Engineer: I want to start with the surface this binder covers. The target is a deaminase from Thermomonosporaceae, and the sequence shown may be only one domain of it. The binder is a nanobody, numbered straight along the chain shown rather than by an antibody scheme.

Target sequence: MEDAADGRTPPPEGNVVTADLKAGGVRGSFDVVAGEAARPAAPRFTVPERDAGHAEYLVLEAAAERIANRRAKGLLRMFSEYYPCASCRAVMQQFLRAYPRMSIELGYGRGEPEAFAPDPVNPRIELTPVEP

Starting nanobody: QVQLQESGGGLVQAGGSLRLSCAASGSTSGINLMGWYRQAPGKEREFVAAITKGGNTAYADSVKGRFTISRDNAKNTVYLQMNSLKPEDTAVYYCAVYQISEGFKSYWGQGTQVTVSS

In silico complex, binder last:
């Protein structure tokens, strides 16, 4: 099945991500359900085609579209129902290379991060389980 | 603090319908996501459905086409309309909400039992 733990986090269909952006004076709020938002025609980040519908990736593209100043300082805080897949975590690295004064915090409700190879360390990315 | 109160559970025959409600009270401004989860005996809690502040919805594959999530913003209430119920839907159903403005916070209801007899 699509959940074979091959280095991808296959969200249940319709994984939901909600996010809050603060970048200098720019503020934004995003709600994306996997597969429902369109990939931008001129995407800023590289992602495998099979993962281009993931909500985490689409939020990162939407946030980047809001930030004109590459030097803006701030935070993109995201909640995802499931731990983000390797491709989406790689897009977070790309985002922070493009916006070197930004940080990302992502909370996740479900998923097993230990089922994946560890990411390169980035002190501006924090992934945190969110439990009751 | 957010308090959640579920209602609408009960016993129903297979093929029947139930409507669950979850009313949020307290510090409800800034709720980003409201959703339903369920836990059957001896199984892990699983996602059922969620609705965003903007009205976008997501469903688990096992309920898609049979369940509908909706919300009433004036009442801070989320609903789960459950149609074509199956014995496999038997579980305790939990309402959950998430806020992210000041860090990650989640709140869960006490749960409501849904039992579907064959």
């Amino acid at each position: 099945m699509e959940d074979a733990a091959d280095g991808r986090t296959p969200p249940p269909e319709g994984n939901v991500v909600t996010a809050d952006l603060k970048a200098g004076g720019v503020r934004g709020s995003f709600d994306v359900v996997a597969g429902e938002a369109a990939r931008p025609a001129a995407p800023r980040f590289t992602v495998p085609e099979r993962d281009a519908g993931h909500a985490e990736y689409l939020v990162l593209e939407a946030a980047a579209e809001r930030i004109a100043n590459r030097r803006a300082k701030g935070l993109l805080r995201m909640f995802s129902e499931y731990y983000p897949c390797a491709s989406c975590r790689a897009v977070m690295q790309q985002f922070l290379r493009a916006y070197p004064r930004m940080s990302i915090e992502l909370g996740y409700g479900r998923g097993e991060p230990e089922a994946f190879a560890p990411d390169p360390v980035n002190p501006r990315i924090e992934l945190t389980p969110v439990e009751p | 603090q957010v308090q959640l109160q579920e209602s609408g559970g009960g016993l129903v025959q297979a093929g029947g319908s139930l409507r669950l409600s979850c009313a949020a009270s307290g510090s409800t401004s800034g709720i980003n996501l409201m959703g339903w989860y369920r836990q059957a005996p001896g199984k892990e809690r699983e996602f059922v459905a969620a609705i965003t502040k903007g009205g976008n919805t997501a469903y688990a594959d096992s309920v898609k086409g049979r369940f509908t999530i909706s919300r009433d913003n004036a009442k801070n209430t989320v609903y789960l309309q459950m149609n074509s119920l199956k014995p496999e839907d038997t579980a305790v159903y939990y309402c959950a909400v998430y806020q992210i403005s000041e860090g990650f916070k989640s709140y869960w209801g006490q749960g409501t039992q849904v039992t579907v007899s064959s």

Which part of the target does it sit on?

Analyst: It sits mostly on neighboring strands of the target, with loops at the rim. CDR3 covers the middle: the binder's F104 lies across the target's R77, M78, F79, E105, L106, G107 and V130, while I100 rests on T18, A19, D20 and R77. CDR1 adds L33 against the target's V16 and F79. CDR2 reaches the target's D31, and framework residues Y37 and F47 meet its E81. The surface is therefore greasy in patches and rich in acids. Every structure and every outcome we discuss is computed, not measured, so whether any of these designs really binds is unknown.

Engineer: Round one is G103→N. G103 is in CDR3 and only grazes the target's R77. Is this variant predicted to strengthen or weaken binding to the target?

Analyst: Predicted to weaken it, so the parent sequence stays as it is. N103 also does no more than graze the target's R77. The contacts look alike before and after, so they don't explain the loss.

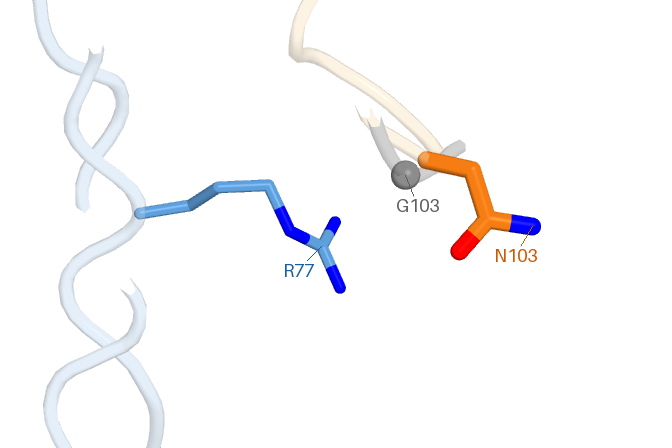
Close-up of G103→N beside the target's R77, with the old side chain in gray, the new one in orange and the target's residue in blue. Only one of the repeated predictions is pictured each time, with dashes for its possible hydrogen bonds; a bond that most other predictions lack is treated as absent in the text.

Engineer: Next is N56→D in CDR2. The side chain of N56 hydrogen-bonds to the backbone of the target's D31. I'm curious whether the replacement leaves the target bound more firmly than the parent sequence does.

Analyst: No, the prediction is just as firm, and the parent sequence is kept. D56 loses that hydrogen bond and merely brushes the target's D31 and V33. The backbone bond from G54 to D31 goes too, while S101 gains a backbone bond to the target's K22. An acid beside D31 should be unwelcome on charge grounds, so the contacts don't fully explain the level result.

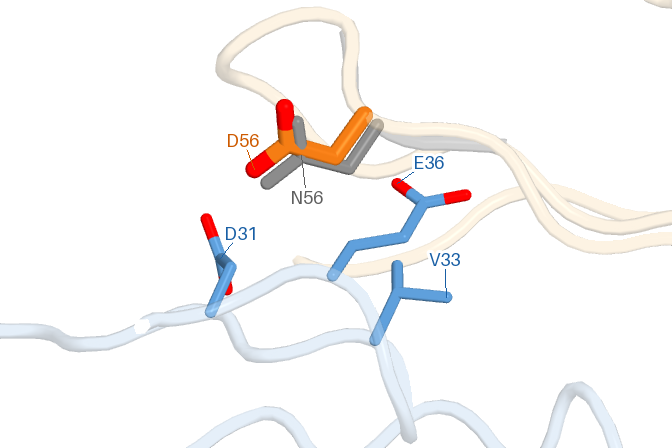
Close-up of N56→D with the target's D31, V33 and E36.

Engineer: Now Y59→K, at the end of CDR2. Y59 has only a light touch on the target's E13. Does the replacement strengthen or weaken the predicted complex?

Analyst: It does neither, and it isn't carried forward. K59 makes no steady contact with the target, even though its positive charge might be expected to draw it toward E13. Y59 contributes so little here that there is probably not much to lose.

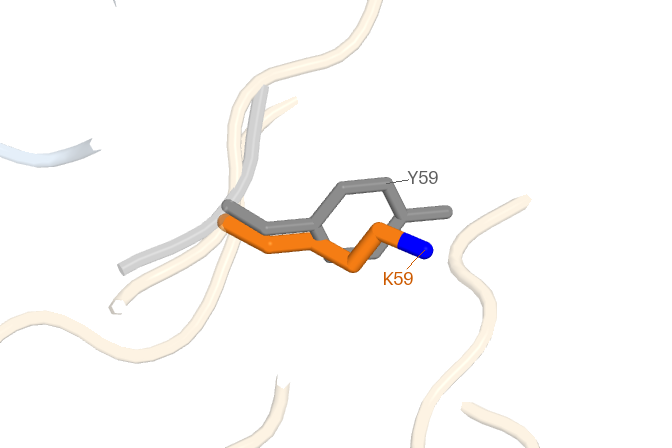
Close-up of Y59→K, where no target residue is close enough to be drawn.

Engineer: G54→N, also in CDR2. G54 has no side chain, but its backbone hydrogen-bonds to the target's D31. True or false: compared with the parent sequence, this replacement changes predicted binding very little.

Analyst: False; predicted binding improves, and N54 joins the parent sequence. The backbone bond to D31 remains, and N54 adds a second hydrogen bond to D31 and rests against it. Nearby, K53 gains a hydrogen bond to the target's S29. The likely reason is that a polar amide suits an acid that glycine can meet only through its backbone.

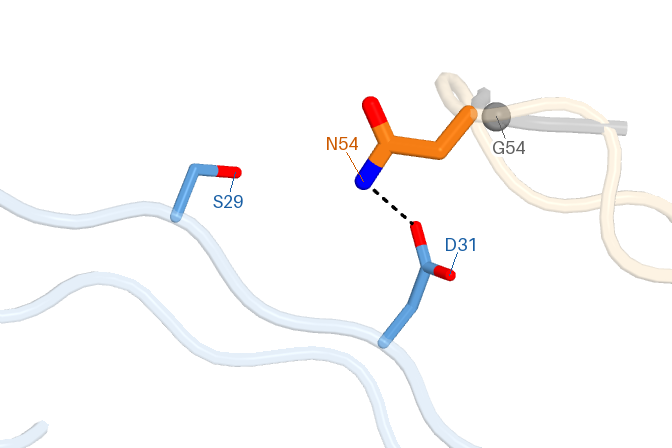
Close-up of G54→N with the target's S29 and D31.

Engineer: This round has two replacements in CDR3, I100→N and G103→Y. I100 lies against the target's T18, A19, D20 and R77, with a backbone hydrogen bond to R77, and G103 just grazes R77. Is the pair predicted to strengthen or weaken binding?

Analyst: Predicted to weaken it, so neither is kept. N100 retains a hydrogen bond to R77 but no longer packs against the target, and Y103 still only grazes R77. F104 and S106 gain backbone bonds with the target's E131, while Y37, N54 and D61 each lose a contact. Swapping a greasy side chain for a polar one probably costs packing, but the round can't separate the two changes.

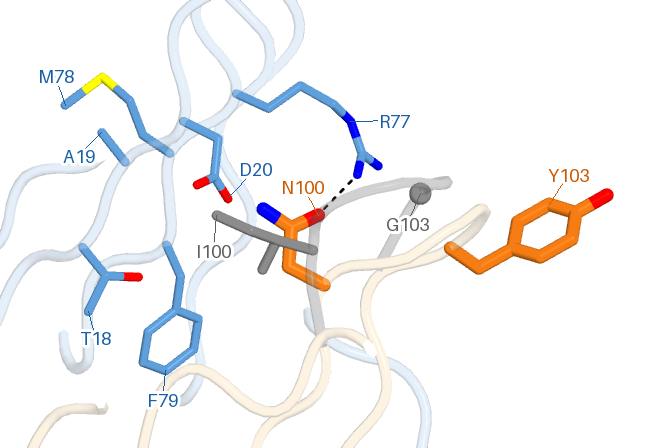
Close-up of I100→N and G103→Y with the target's T18, A19, D20, R77, M78 and F79.

Engineer: F104→L touches the middle of the interface. F104 lies against the target's R77, M78, E105, L106, G107 and V130. Would you expect L104 to leave the target bound more firmly than the parent sequence does?

Analyst: No, just as firmly, by prediction, and F104 stays. L104 still covers R77, E105, G107 and V130 but gives up M78 and L106. Elsewhere, N54 loses its backbone bond to D31 and D61 its packing on E13. Leucine is smaller than phenylalanine but also greasy, which probably explains why so little changes.

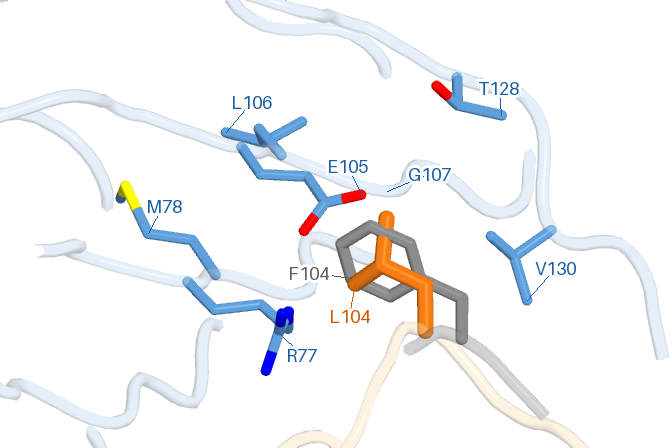
Close-up of F104→L with the target's R77, M78, E105, L106, G107, T128 and V130.

Engineer: S106→R, near the end of CDR3. S106 has light contact with the target's V130, E131 and P132. Does the replacement strengthen or weaken the modelled complex?

Analyst: It weakens it, and the parent sequence is unchanged. R106 reaches further, to the target's E81 and G109 as well, yet every touch is slight and no salt bridge forms with E81 or E131. Meanwhile Y37 loses its packing on E81, Y98 its packing on V130, and N54 its backbone bond to D31. The long side chain may be too bulky for this spot.

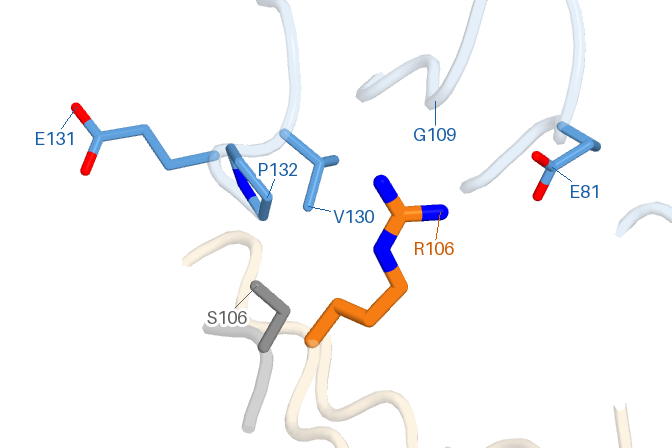
Close-up of S106→R with the target's E81, G109, V130, E131 and P132.

Engineer: Y98→F removes one hydroxyl from CDR3. Y98 lies against the target's F79 and V130. True or false: predicted binding changes very little compared with the parent sequence.

Analyst: True, and Y98 is retained. F98 lies against the same two residues. The aromatic ring probably does the work against this greasy pair, with the hydroxyl adding little.

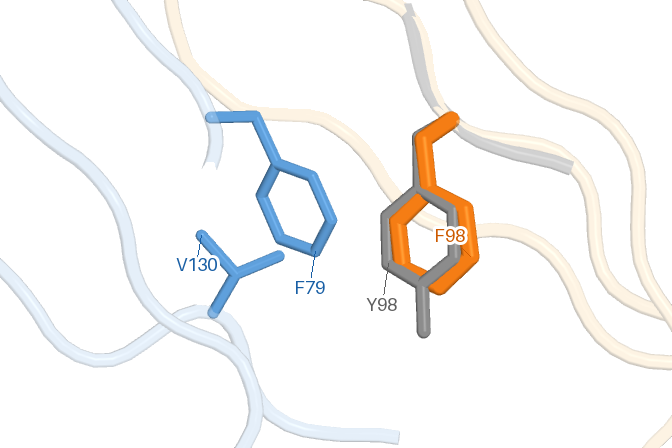
Close-up of Y98→F with the target's F79 and V130.

Engineer: Back to CDR2 for K53→R. K53 forms a salt bridge with the target's D20 and a hydrogen bond to its S29. Is the variant predicted to strengthen or weaken binding?

Analyst: Predicted to strengthen it, and R53 enters the parent sequence. R53 makes salt bridges with both D20 and D31, rests against D31, and hydrogen-bonds to the target's T18 and the backbone of A19. There are costs: T52 and N54 each lose a hydrogen bond to D31, and D61 loses its packing on E13. Arginine has a larger charged group with more hydrogen-bonding capacity than lysine, which likely helps it serve two acids at once.

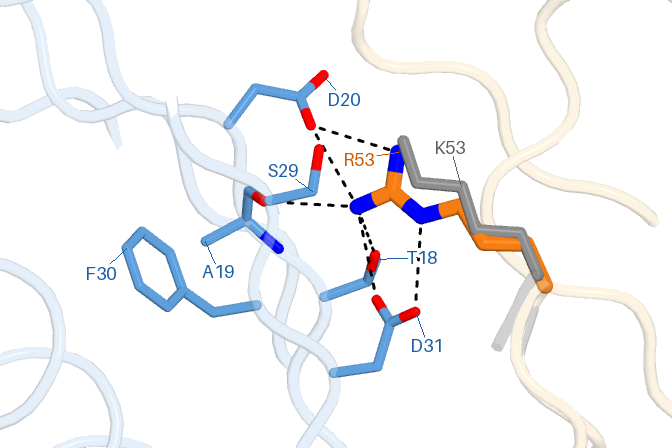
Close-up of K53→R with the target's T18, A19, D20, S29, F30 and D31.

Engineer: S106 again, this time S106→D. In the current parent sequence, the S106 side chain hydrogen-bonds to the backbone of the target's E131. Does D106 hold the target more firmly, as far as the model can tell?

Analyst: No, less firmly, according to the prediction, so S106 remains. D106 loses the bond to E131 and lies against the target's V130 instead. A negative charge close to E131 is probably unfavorable.

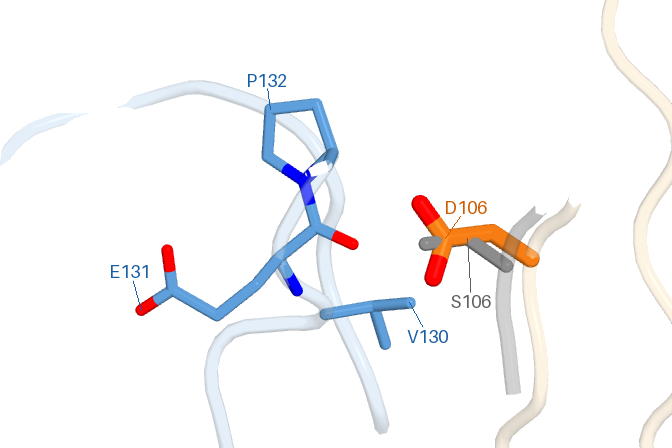
Close-up of S106→D with the target's V130, E131 and P132.

Engineer: And G103 again, as G103→L. The glycine still only grazes the target's R77. Does this replacement strengthen or weaken the predicted complex?

Analyst: It weakens it by a large margin, and G103 stays. The model can't settle on how this variant sits against the target, so there are no new contacts to interpret. One possibility is that the loop needs glycine's flexibility or lack of bulk here, which would also fit the loss with N103.

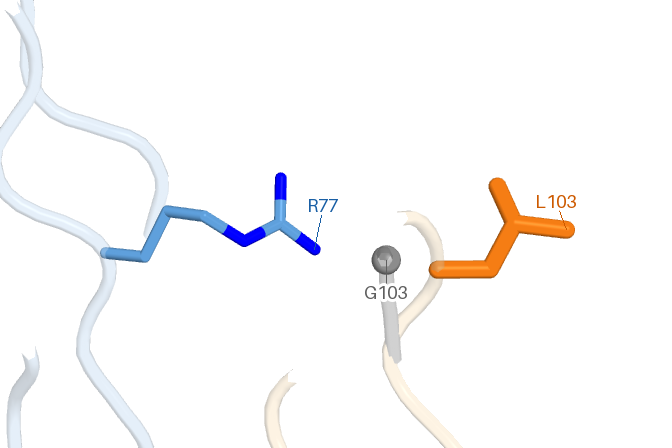
Close-up of G103→L with the target's R77.

Engineer: Another pair: L33→Y in CDR1 with R53→G in CDR2. L33 lies against the target's V16 and F79; R53 has the salt bridges to D20 and D31 and the bonds to T18 and A19. True or false: the pair changes predicted binding very little.

Analyst: False; predicted binding deteriorates, and both replacements are dropped. Y33 lies against the target's T18 and F79 and hydrogen-bonds to its E81, but G53 merely brushes D31. T52 and N56 gain side-chain bonds to D31, while N32 loses its bond to T18. Losing a positive charge between two acids is the likeliest cost, though Y33 isn't tested alone.

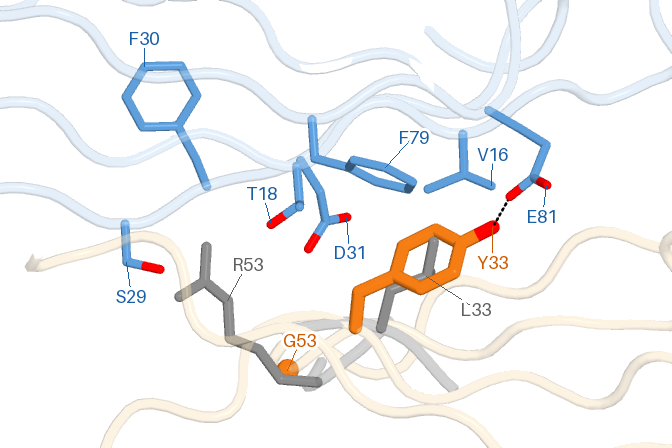
Close-up of L33→Y and R53→G with the target's V16, T18, S29, F30, D31, F79 and E81.

Engineer: Next, R53→K together with I100→L. R53 has the contacts you just heard, and I100 lies against the target's A19, D20 and R77 with its backbone bond to R77. Is this pair predicted to strengthen or weaken binding?

Analyst: Predicted to weaken it greatly, so the parent sequence holds. K53 goes back to a salt bridge with D20 and a hydrogen bond to S29. L100 keeps the backbone bond and also touches the target's T18 and F79, but S101 loses its backbone bond to R77 and F104 its packing on F79. Undoing the lysine-to-arginine gain probably accounts for part of the drop; the contacts don't explain its full size.

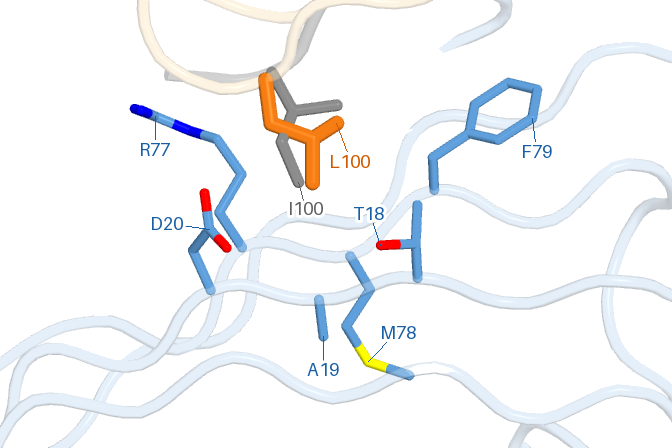
Close-up of I100→L with the target's T18, A19, D20, R77, M78 and F79.

Engineer: T52→Y, in CDR2. T52 is a small side chain resting against the target's D31. Does Y52 leave the target bound more firmly than the parent sequence does, in the model's view?

Analyst: No, far less firmly, by prediction, and T52 stays. Y52 lies against the target's V16 and T18 instead. L33 loses its packing on V16, R53 its bond to T18, and N56 its bond to the backbone of D31. The larger ring probably crowds its neighbors.

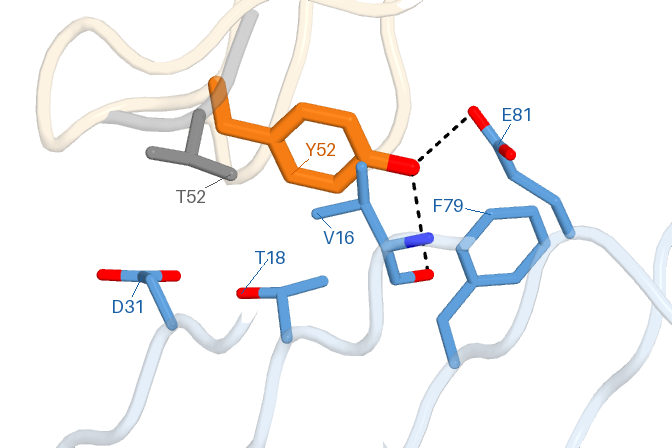
Close-up of T52→Y with the target's V16, T18, D31, F79 and E81.

Engineer: Now N56→P with Y59→R. N56 hydrogen-bonds to the backbone of the target's D31, and Y59 has no steady contact. Does the pair strengthen or weaken the predicted complex?

Analyst: It strengthens it, and both replacements join the parent sequence. P56 gives up the bond and just brushes the target's V33 and E36, while R59 brushes E13 and G14. The firmer gains are at neighbors: F47 packs on the target's Y82, A58 on V16, and R53 adds a backbone bond to D31. A positive charge near E13 is plausible help, but K59 makes no difference earlier, and neither change is tested alone here.

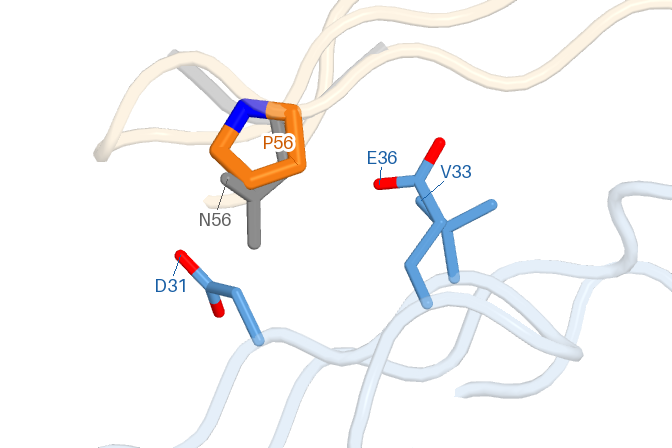
Close-up of N56→P with the target's D31, V33 and E36.

Engineer: Which sequence comes out ahead overall?

Analyst: The one with K53→R, G54→N, N56→P and Y59→R, all in CDR2. It is predicted to bind far more firmly than the starting nanobody.

Best design: QVQLQESGGGLVQAGGSLRLSCAASGSTSGINLMGWYRQAPGKEREFVAAITRNGPTARADSVKGRFTISRDNAKNTVYLQMNSLKPEDTAVYYCAVYQISEGFKSYWGQGTQVTVSS

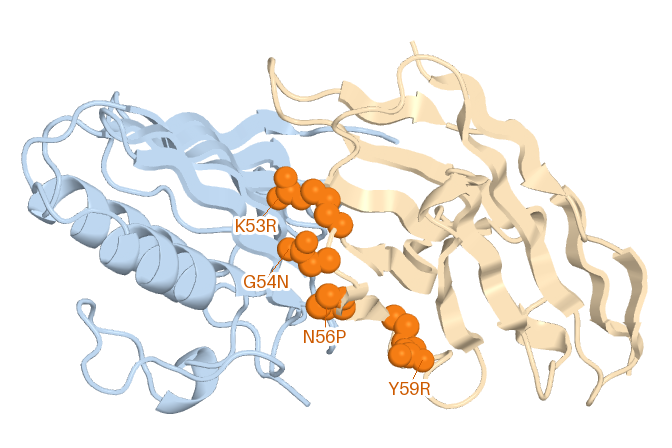
The whole final complex, with the target in pale blue, the binder in pale orange and the side chains that differ from the start as orange spheres.

Engineer: So what does this target want from a binder?

Analyst: The predictions favor a positive side chain at position 53, facing the target's D20 and D31, with arginine ahead of lysine. At 54 they favor asparagine over glycine, although N54 has no listed contact in the final model, so its direct bond to D31 may not be the whole story. Position 52 does best small; tyrosine there is costly.

In CDR3, the greasy middle calls for hydrophobic side chains. Position 104 accepts phenylalanine or leucine, and 98 wants an aromatic ring, with or without the hydroxyl. Isoleucine is the safest choice at 100, but its replacements are tried only alongside others. The same doubt applies to L33. Keep glycine at 103, where asparagine and leucine each lose alone and tyrosine loses in a pair. Keep a small, uncharged serine at 106, because both arginine and aspartate weaken the prediction.

Positions 56 and 59 are more forgiving: aspartate at 56 and lysine at 59 each change little, and proline with arginine helps as a pair. Above all, avoid bulk at 52 and 103, charge at 106, and the loss of arginine at 53.